# A minibinder against a 16S rRNA methyltransferase

The target is 16S rRNA (cytidine(1402)-2'-O)-methyltransferase from Acetobacteraceae, possibly a single domain of it. The site is a mostly helical surface where alanines and other small side chains lie among glutamates.

Target sequence: MATPIGNLGDLSPRAVAALKGADAILCEDTRVTGPMLARQGVGTSLIPLHDHNEASMVPRLLERLRGGARLALVSDAGTPLVSDPGFRLTRAAIDSGLPVTAIPGPNAALVALTLSGLPPHPFLFHGFLPAKAAARTVEIGRIAGLERSGLRATLILYESPHRLAESLAALAEGLGPDRPAAVARELTKRFEEVRRASLGELATHYAVHAPRGEIVLVIGPAPDEAVPGEADLDA

Starting binder, 77 residues: GRELMLLYLQSFEDMREFLRREPELTRGVIPEVWKVGGKFILRLTDRESGEVVLVIVFRSDNPEEVYRYVRELARRQ

Modelled complex:
């Protein structure tokens, strides 16, 4: 049975029990996850699972599952399977008719959305933007194109603290510097900061103030088009 | 550490003149620049400490001139 479990920083008693009862715990970096779980009293063996090995591991992991093994999948992004390895395994387990369950936990994206003060629906969870600047610009352009075609949704993105200032500047350039937005930090423990401002103001702020911790970026919907000259053409 | 400076200048020329007058602010730094509409955000980070020393927001209608200046500034480090 595969049991995706959310962010390690805020484990419920049910999550700890499931991890203790598992035959193995799948995680991206055993050197990071191991010490954290040991502090929670979890001694279950760890198996690395990441983008480079997931496809080759799936057949063996499926055989363990068919044999009755209980495997737990943990994620450091707050929502398993959205931005992390394990999707292929989970999909394969489902397609094989094996039991898959999840333990609910804090969801950083939805907490950030709630605290942003921006419209809570519709929303689009994008995940991370591309790390390379050229690819990031192309993707922001694609989003802007969807908005020109009518998309009106609050956008939720993950970002690393190291790229935050650069990504905010790119988003401000591509989506508009006056766009309302929010940056939420460290949502998986105590919320140390949710900063609400325009994309342009946030870009300047985080260029000056190096952020720490995990970042969720929330961007309000595209404004309704104000087309004074275009609208007047058809008077 | 030292006090971080955030400056809003009217133009690329004002930014160049400011940095010309303050050569110590440009020593041993990693410069980064981002375009946001008609504005640019220039950030100077101290290479040794990793601390942000200076951020300048300024306007320019000529992005290539700005990028060329910043590349030259980076090369001098």
């Amino acid at each position: 049975m595969a049991t995706p479990i959310g962010n390690l920083g805020d484990l419920s008693p049910r999550a700890v029990a499931a991890l203790k009862g598992a035959d193995a715990i799948l995680c991206e970096d055993t050197r990071v996850t191991g010490p954290m779980l040991a502090r929670q009293g979890v001694g279950t063996s760890l198996i690395p699972l990441h983008d480079h090995n997931e496809a080759s591991m799936v057949p063996r992991l499926l055989e363990r599952l068919r044999g009755g093994a209980r495997l737990a999948l943990v994620s450091d992004a707050g929502t398993p399977l959205v931005s992390d390895p394990g999707f292929r395994l989970t999909r394969a387990a489902i397609d094989s008719g094996l039991p898959v369950t999840a333990i609910p936990g804090p969801n950083a994206a939805l907490v950030a959305l709630t605290l942003s003060g921006l419209p809570p629906h519709p929303f689009l969870f994008h995940g991370f933007l591309p790390a390379k600047a050229a690819a990031r610009t192309v993707e922001i352009g694609r989003i802007a194109g969807l908005e020109r075609s009518g998309l009106r949704a609050t956008l939720i993105l993950y970002e690393s603290p190291h790229r935050l200032a650069e990504s905010l500047a790119a988003l401000a350039e591509g989506l508009g510097p006056d766009r309302p937005a929010a940056v939420a930090r460290e949502l998986t423990k105590r919320f140390e900061e949710v900063r609400r401002a325009s994309l342009g103001e946030l870009a300047t702020h985080y260029a000056v103030h190096a952020p720490r911790g995990e970042i969720v970026l929330v961007i309000g919907p595209a404004p309704d088009e104000a087309v004074p000259g275009e609208a007047d053409l058809d008077a | 550490g030292r006090e971080l400076m955030l400056l809003y200048l009217q133009s690329f020329e004002d930014m160049r003149e400011f940095l010309r007058r303050e050569p110590e602010l440009t020593r041993g730094v990693i410069p980064e620049v981002w375009k946001v509409g008609g504005k640019f955000i220039l950030r100077l980070t101290d290479r040794e400490s990793g601390e942000v020393v200076l951020v300048i927001v300024f306007r320019s209608d000529n992005p290539e001139e700005v990028y060329r200046y910043v590349r030259e500034l980076a090369r001098r480090q």

All structures and effects on binding described here are computed estimates, untested by experiment. Each design is made from the incumbent, the best design so far, and compared with it. Residues numbered above 77 belong to the target.

At the start, the binder's Trp34, Lys35, Val36 and Gly37 face the target stretch from Ala165 to Pro177. Its Leu4, Leu6, Ile41, Arg43 and Val55 face a helix from Ala203 to Val208.

## The outlying loops and the end of strand 2

Q10E/Q77N draws a prediction of far worse binding. Neither loop glutamine holds a steady contact with the target, yet the variant has no reliable modeled pose. The contacts do not explain this result, and the starting design stays.

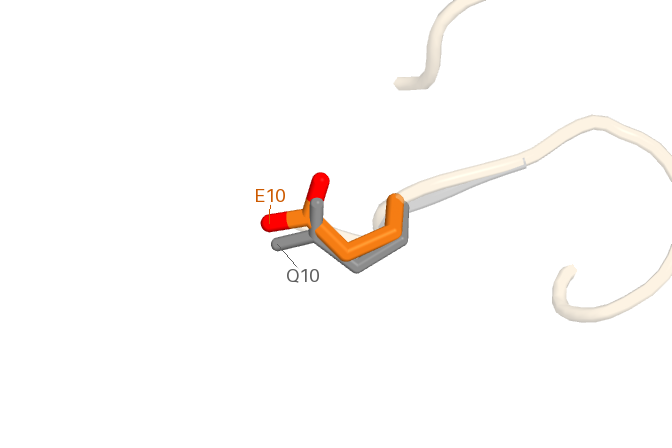
Q10E overlaid on the earlier pose, with the old side chain gray and the new one orange; target residues, blue in close-ups, are too distant to appear here. Each close-up shows one of several predicted models, with close polar atoms joined by dashes; the text goes by what most predictions agree on, which may be fewer bonds.

For L4Q/W34V/G37D, the call is that predicted binding is sharply down. In the incumbent, Leu4 rests on target Val208, Trp34 covers Ala165, Glu166 and Ala169, and the Gly37 backbone hydrogen-bonds to Glu173. The variant cannot be placed with confidence. Lost nonpolar surface and a new acid near Glu173 are both plausible causes.

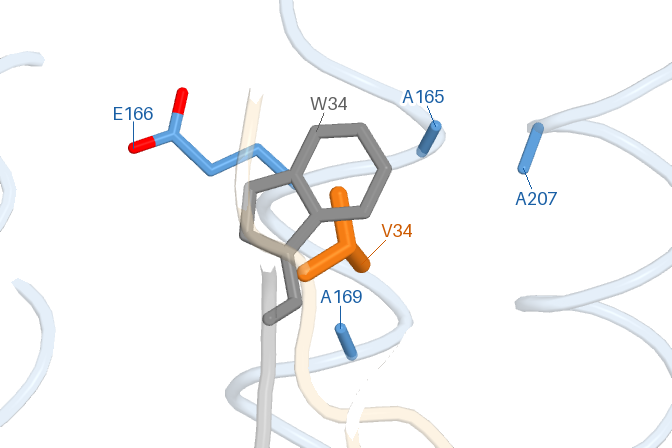
W34V overlaid on the earlier pose, with target Ala165, Glu166, Ala169 and Ala207.

R27T/K35P/V36I is expected to improve binding, and becomes the incumbent. Binder position 27 has no steady target contact before or after. Pro35 packs against Glu173, replacing the lysine's salt bridge, while Ile36 keeps the valine's contacts with Ala169 and Ala172 but leaves Pro177. Elsewhere, binder Val57 comes to rest on Thr204. Proline may stiffen the end of the strand while isoleucine fits the alanines more closely, though their contributions cannot be separated.

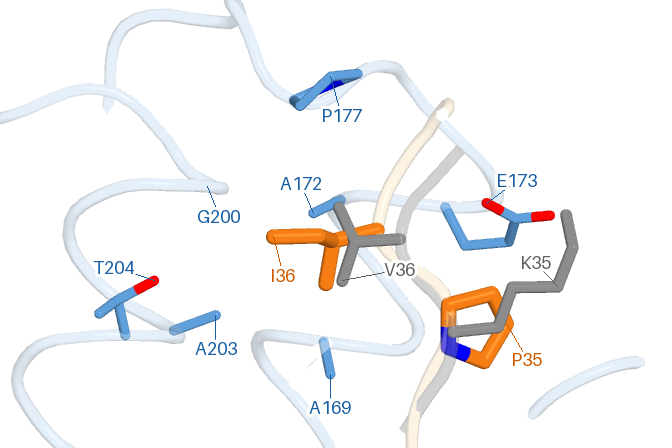
V36I and K35P, with target residues including Ala169, Ala172, Glu173 and Pro177.

## Strand 1 and the Thr204 helix

Variant L6I/I36V behaves in the models as a severely compromised binder. Leu6 lies across target Thr204 and Val208 in the incumbent, and Ile36 on the two alanines, but no dependable pose survives the change. Isoleucine branches closer to the backbone than leucine and may fit position 6 poorly. Valine shortens position 36, although the starting design accommodates it.

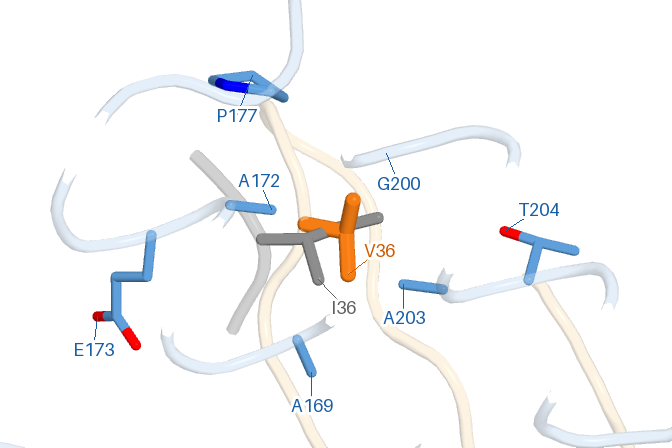
I36V, with target residues including Ala169, Ala172 and Pro177.

L6M/V57A yields a binder predicted to grip the target far less firmly than the incumbent. Both original side chains touch target Thr204, and the variant's placement is uncertain. A flexible methionine together with a much smaller alanine probably leaves this helix less well covered.

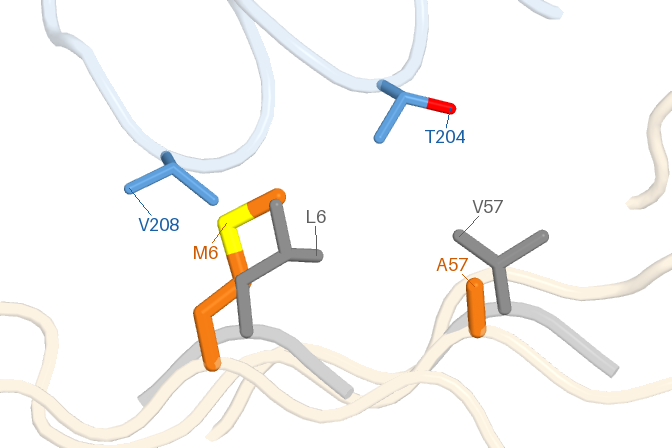
L6M and V57A, with target Thr204 and Val208.

In the models, L4P/Y8R appears to boost binding, and both substitutions carry forward. Pro4 keeps the leucine's contact with target Val208 and may restrain its loop. On strand 1, Tyr8 only grazes Thr204, whereas Arg8 forms a salt bridge with Glu201. The new charge pair is an attractive explanation, but neither substitution is tested alone.

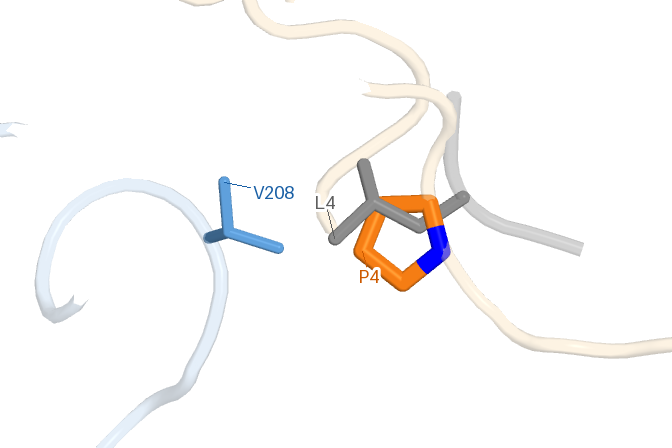
L4P beside target Val208.

## Strand 4 and the contact loops

The predicted verdict on I36E/V52Y/V55Y is far worse binding. In the incumbent, Ile36 covers Ala169 and Ala172, Val52 brushes Ala207, and Val55 sits on Ala207 and Val208. The variant has no convincing pose. Alanines offer nothing to offset the cost of burying a glutamate, and the tyrosines may be too bulky for such close packing.

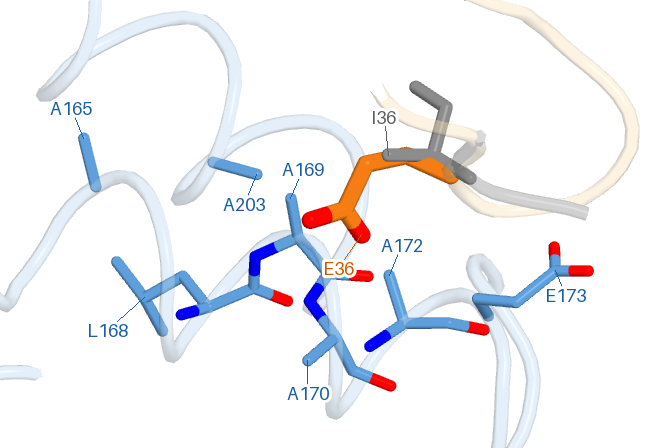
I36E overlaid on the earlier pose, with target residues including Ala169, Ala172 and Glu173.

Here is the call for L6A/G37E/V52E: expected binding is steeply down. With no trustworthy pose, the explanation rests on the old contacts. Alanine is probably too short to span target Thr204 and Val208 as Leu6 does. Glu37 could strain the loop that hydrogen-bonds to Glu173, and Glu52, replacing a light touch on Ala207, brings more negative charge to an acidic site.

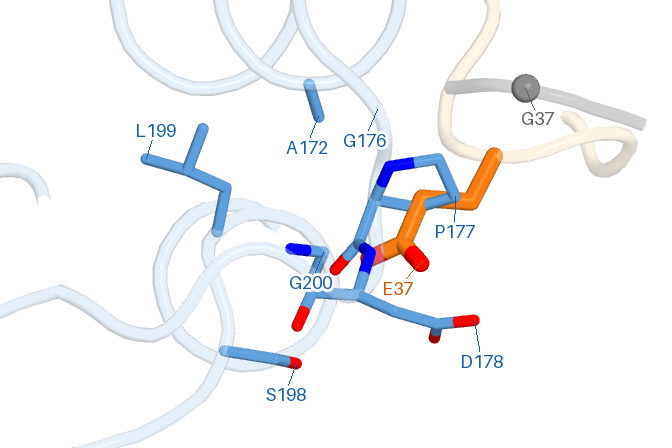
G37E overlaid on the earlier pose, with target residues including Ala172, Pro177 and Asp178.

E3M/V55I/V57L is expected to weaken binding greatly. Binder Glu3 only skims His209, while Val55 and Val57 of strand 4 together meet Thr204, Ala207 and Val208. The variant finds no clear placement. Each valine gains just one carbon, but that might be enough to hold the strand away from the helix.

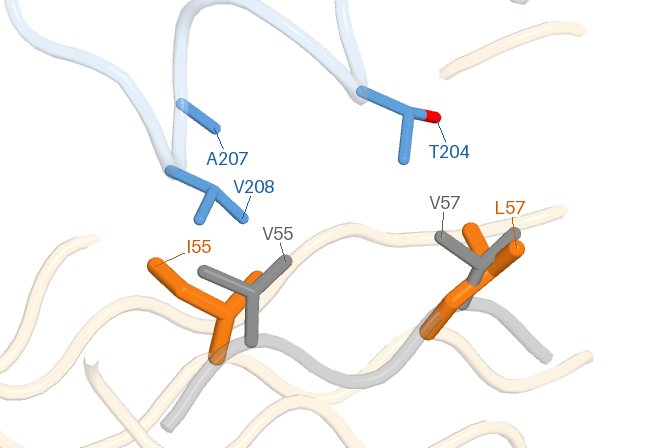
V55I and V57L, with target Thr204, Ala207 and Val208.

Variant I36Y/R43V/V52S is modeled as a much poorer binder, and it adopts a different pose. Tyr36 leaves the alanine pair for target Thr137, Ile140, Gly141, Glu173 and Gly174. Where Arg43 on strand 3 lies against Ala207 and hydrogen-bonds to its backbone, Val43 meets Val138, and Ser52 has no steady partner. A valine side chain cannot donate that hydrogen bond, and tyrosine may not fit the original site, so either could drive the move.

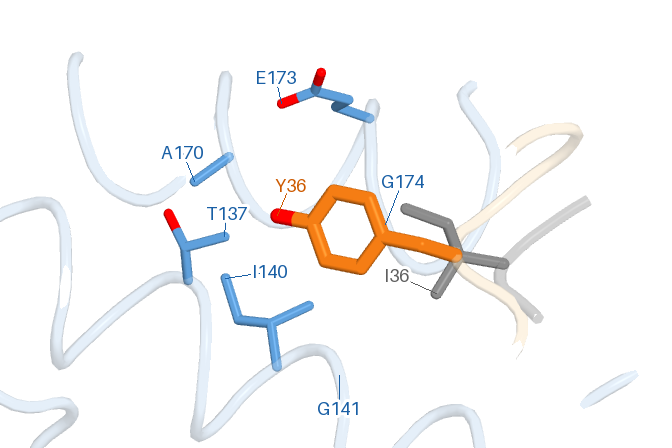
I36Y with the old binder overlaid on the new pose, near target residues including Thr137, Ile140 and Glu173.

## Around Ala169 and Glu173

P4N/W34F/P35A gives a binder whose computed grip is far looser than the incumbent's. Asn4 loses the contact with target Val208. Phe34 keeps Glu166 and Ala169, but its smaller ring no longer reaches Ala165. Ala35 still touches Glu173, while the unchanged Arg43 loses its hydrogen bond to Ala207. Losses on both helices suggest that the whole binder sits less snugly.

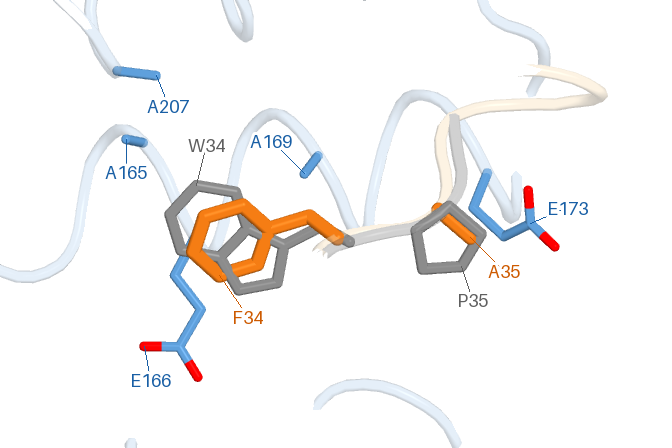
W34F and P35A, with target residues including Ala165, Glu166, Ala169 and Glu173.

By prediction, I36V/V55Y appears to compromise binding severely. The substitutions trim the side chain over target Ala169 and Ala172 and enlarge the one over Ala207 and Val208, leaving no reliable pose. Each also occurs in an earlier losing design, which casts suspicion on both without isolating either.

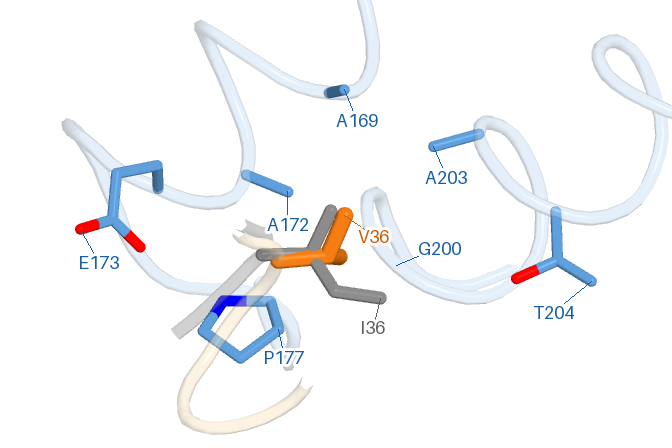
I36V overlaid on the earlier pose, with target residues including Ala169, Ala172 and Pro177.

P35H/G37V/I41L gets a computed call of far worse. His35 hydrogen-bonds to target Glu173 in place of the proline's packing. Val37 keeps the backbone hydrogen bond and adds contacts with Glu173 and Pro177. However, position 41 shifts from Ala203 to Thr204 and Ala207, Trp34 loses Ala165, and Val57 loses Thr204. The local gains seem to come at the expense of the overall fit.

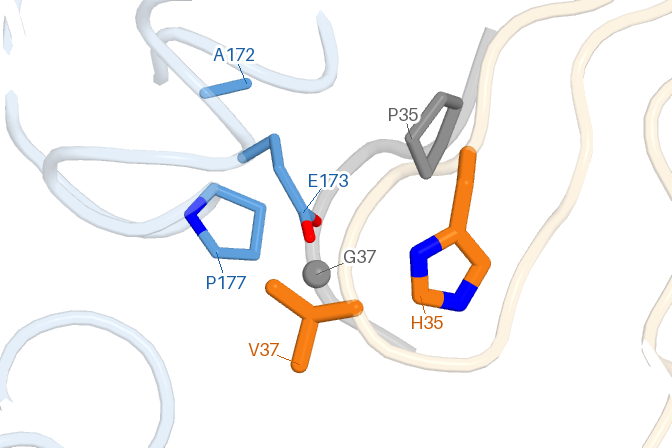
G37V and P35H, with target Ala172, Glu173 and Pro177.

For R16K/P35K, predicted binding is down by a wide margin. Position 16, in the binder's first helix, has no steady target contact with either side chain. Lys35 restores the salt bridge to Glu173 and Ile36 picks up Pro177, but Val57 comes off Thr204. This resembles the starting interface and suggests that proline helps seat the binder, although an effect of R16K cannot be excluded.

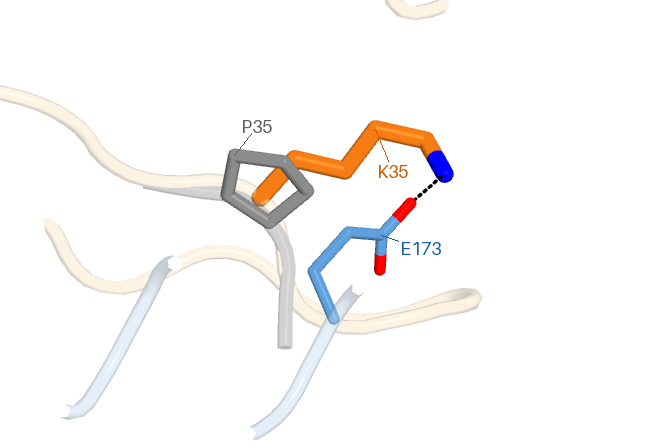
P35K beside target Glu173.

E3Y/L6M/I36L is expected to weaken binding substantially. Tyr3 lacks the glutamate's faint contact with target His209, and Met6 holds Val208 but gives up Thr204. Leu36 meets Gly200 instead of Ala169 and Ala172, and Val57 again loses Thr204. Positions 6 and 36 remain hydrophobic, so side-chain shape probably matters here too.

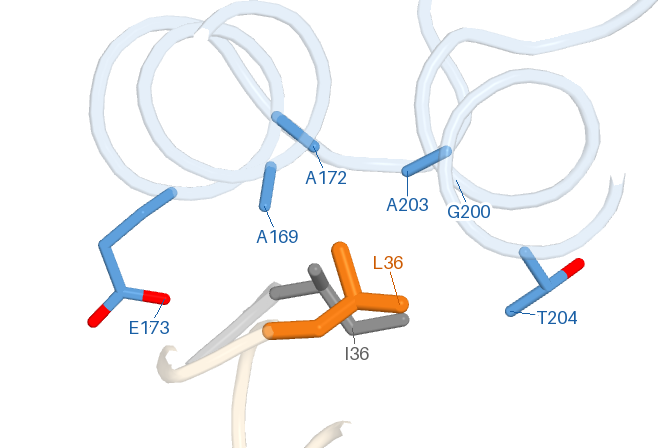
I36L, with target residues including Ala169, Ala172 and Gly200.

## The interface as a whole

The best design combines R27T/K35P/V36I with L4P/Y8R. It has a confidently modeled interface and is predicted to bind far better than the start.

Final sequence: GREPMLLRLQSFEDMREFLRREPELTTGVIPEVWPIGGKFILRLTDRESGEVVLVIVFRSDNPEEVYRYVRELARRQ

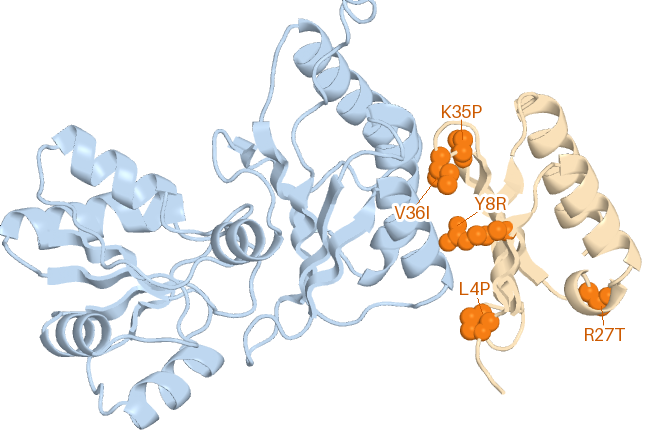
The final complex, with the target pale blue, the binder pale orange and side chains that differ from the start as orange spheres.

The predictions favor closely fitted nonpolar side chains over both target helices. On one, the binder's large Trp34 ring spans Ala165, Glu166 and Ala169, rigid Pro35 rests on Glu173, and branched Ile36 covers Ala169 and Ala172. On the other, Pro4, Leu6, Ile41 and the compact Val55 and Val57 cover Ala203, Thr204, Ala207 and Val208. Polar links complete the fit: Arg8 to Glu201, Arg43 to the Ala207 backbone, and the Gly37 backbone to Glu173.

Because the substitutions come in groups, rules for single positions remain inferences. The predictions disfavor acids at binder positions 36, 37 and 52, extra bulk at 36 or 55, smaller side chains at 6, 34 or 43, and even modest reshaping at 6, 36 or 57. They favor preserving the packing across both helices, including Val57 on Thr204, over gaining another polar bond to Glu173.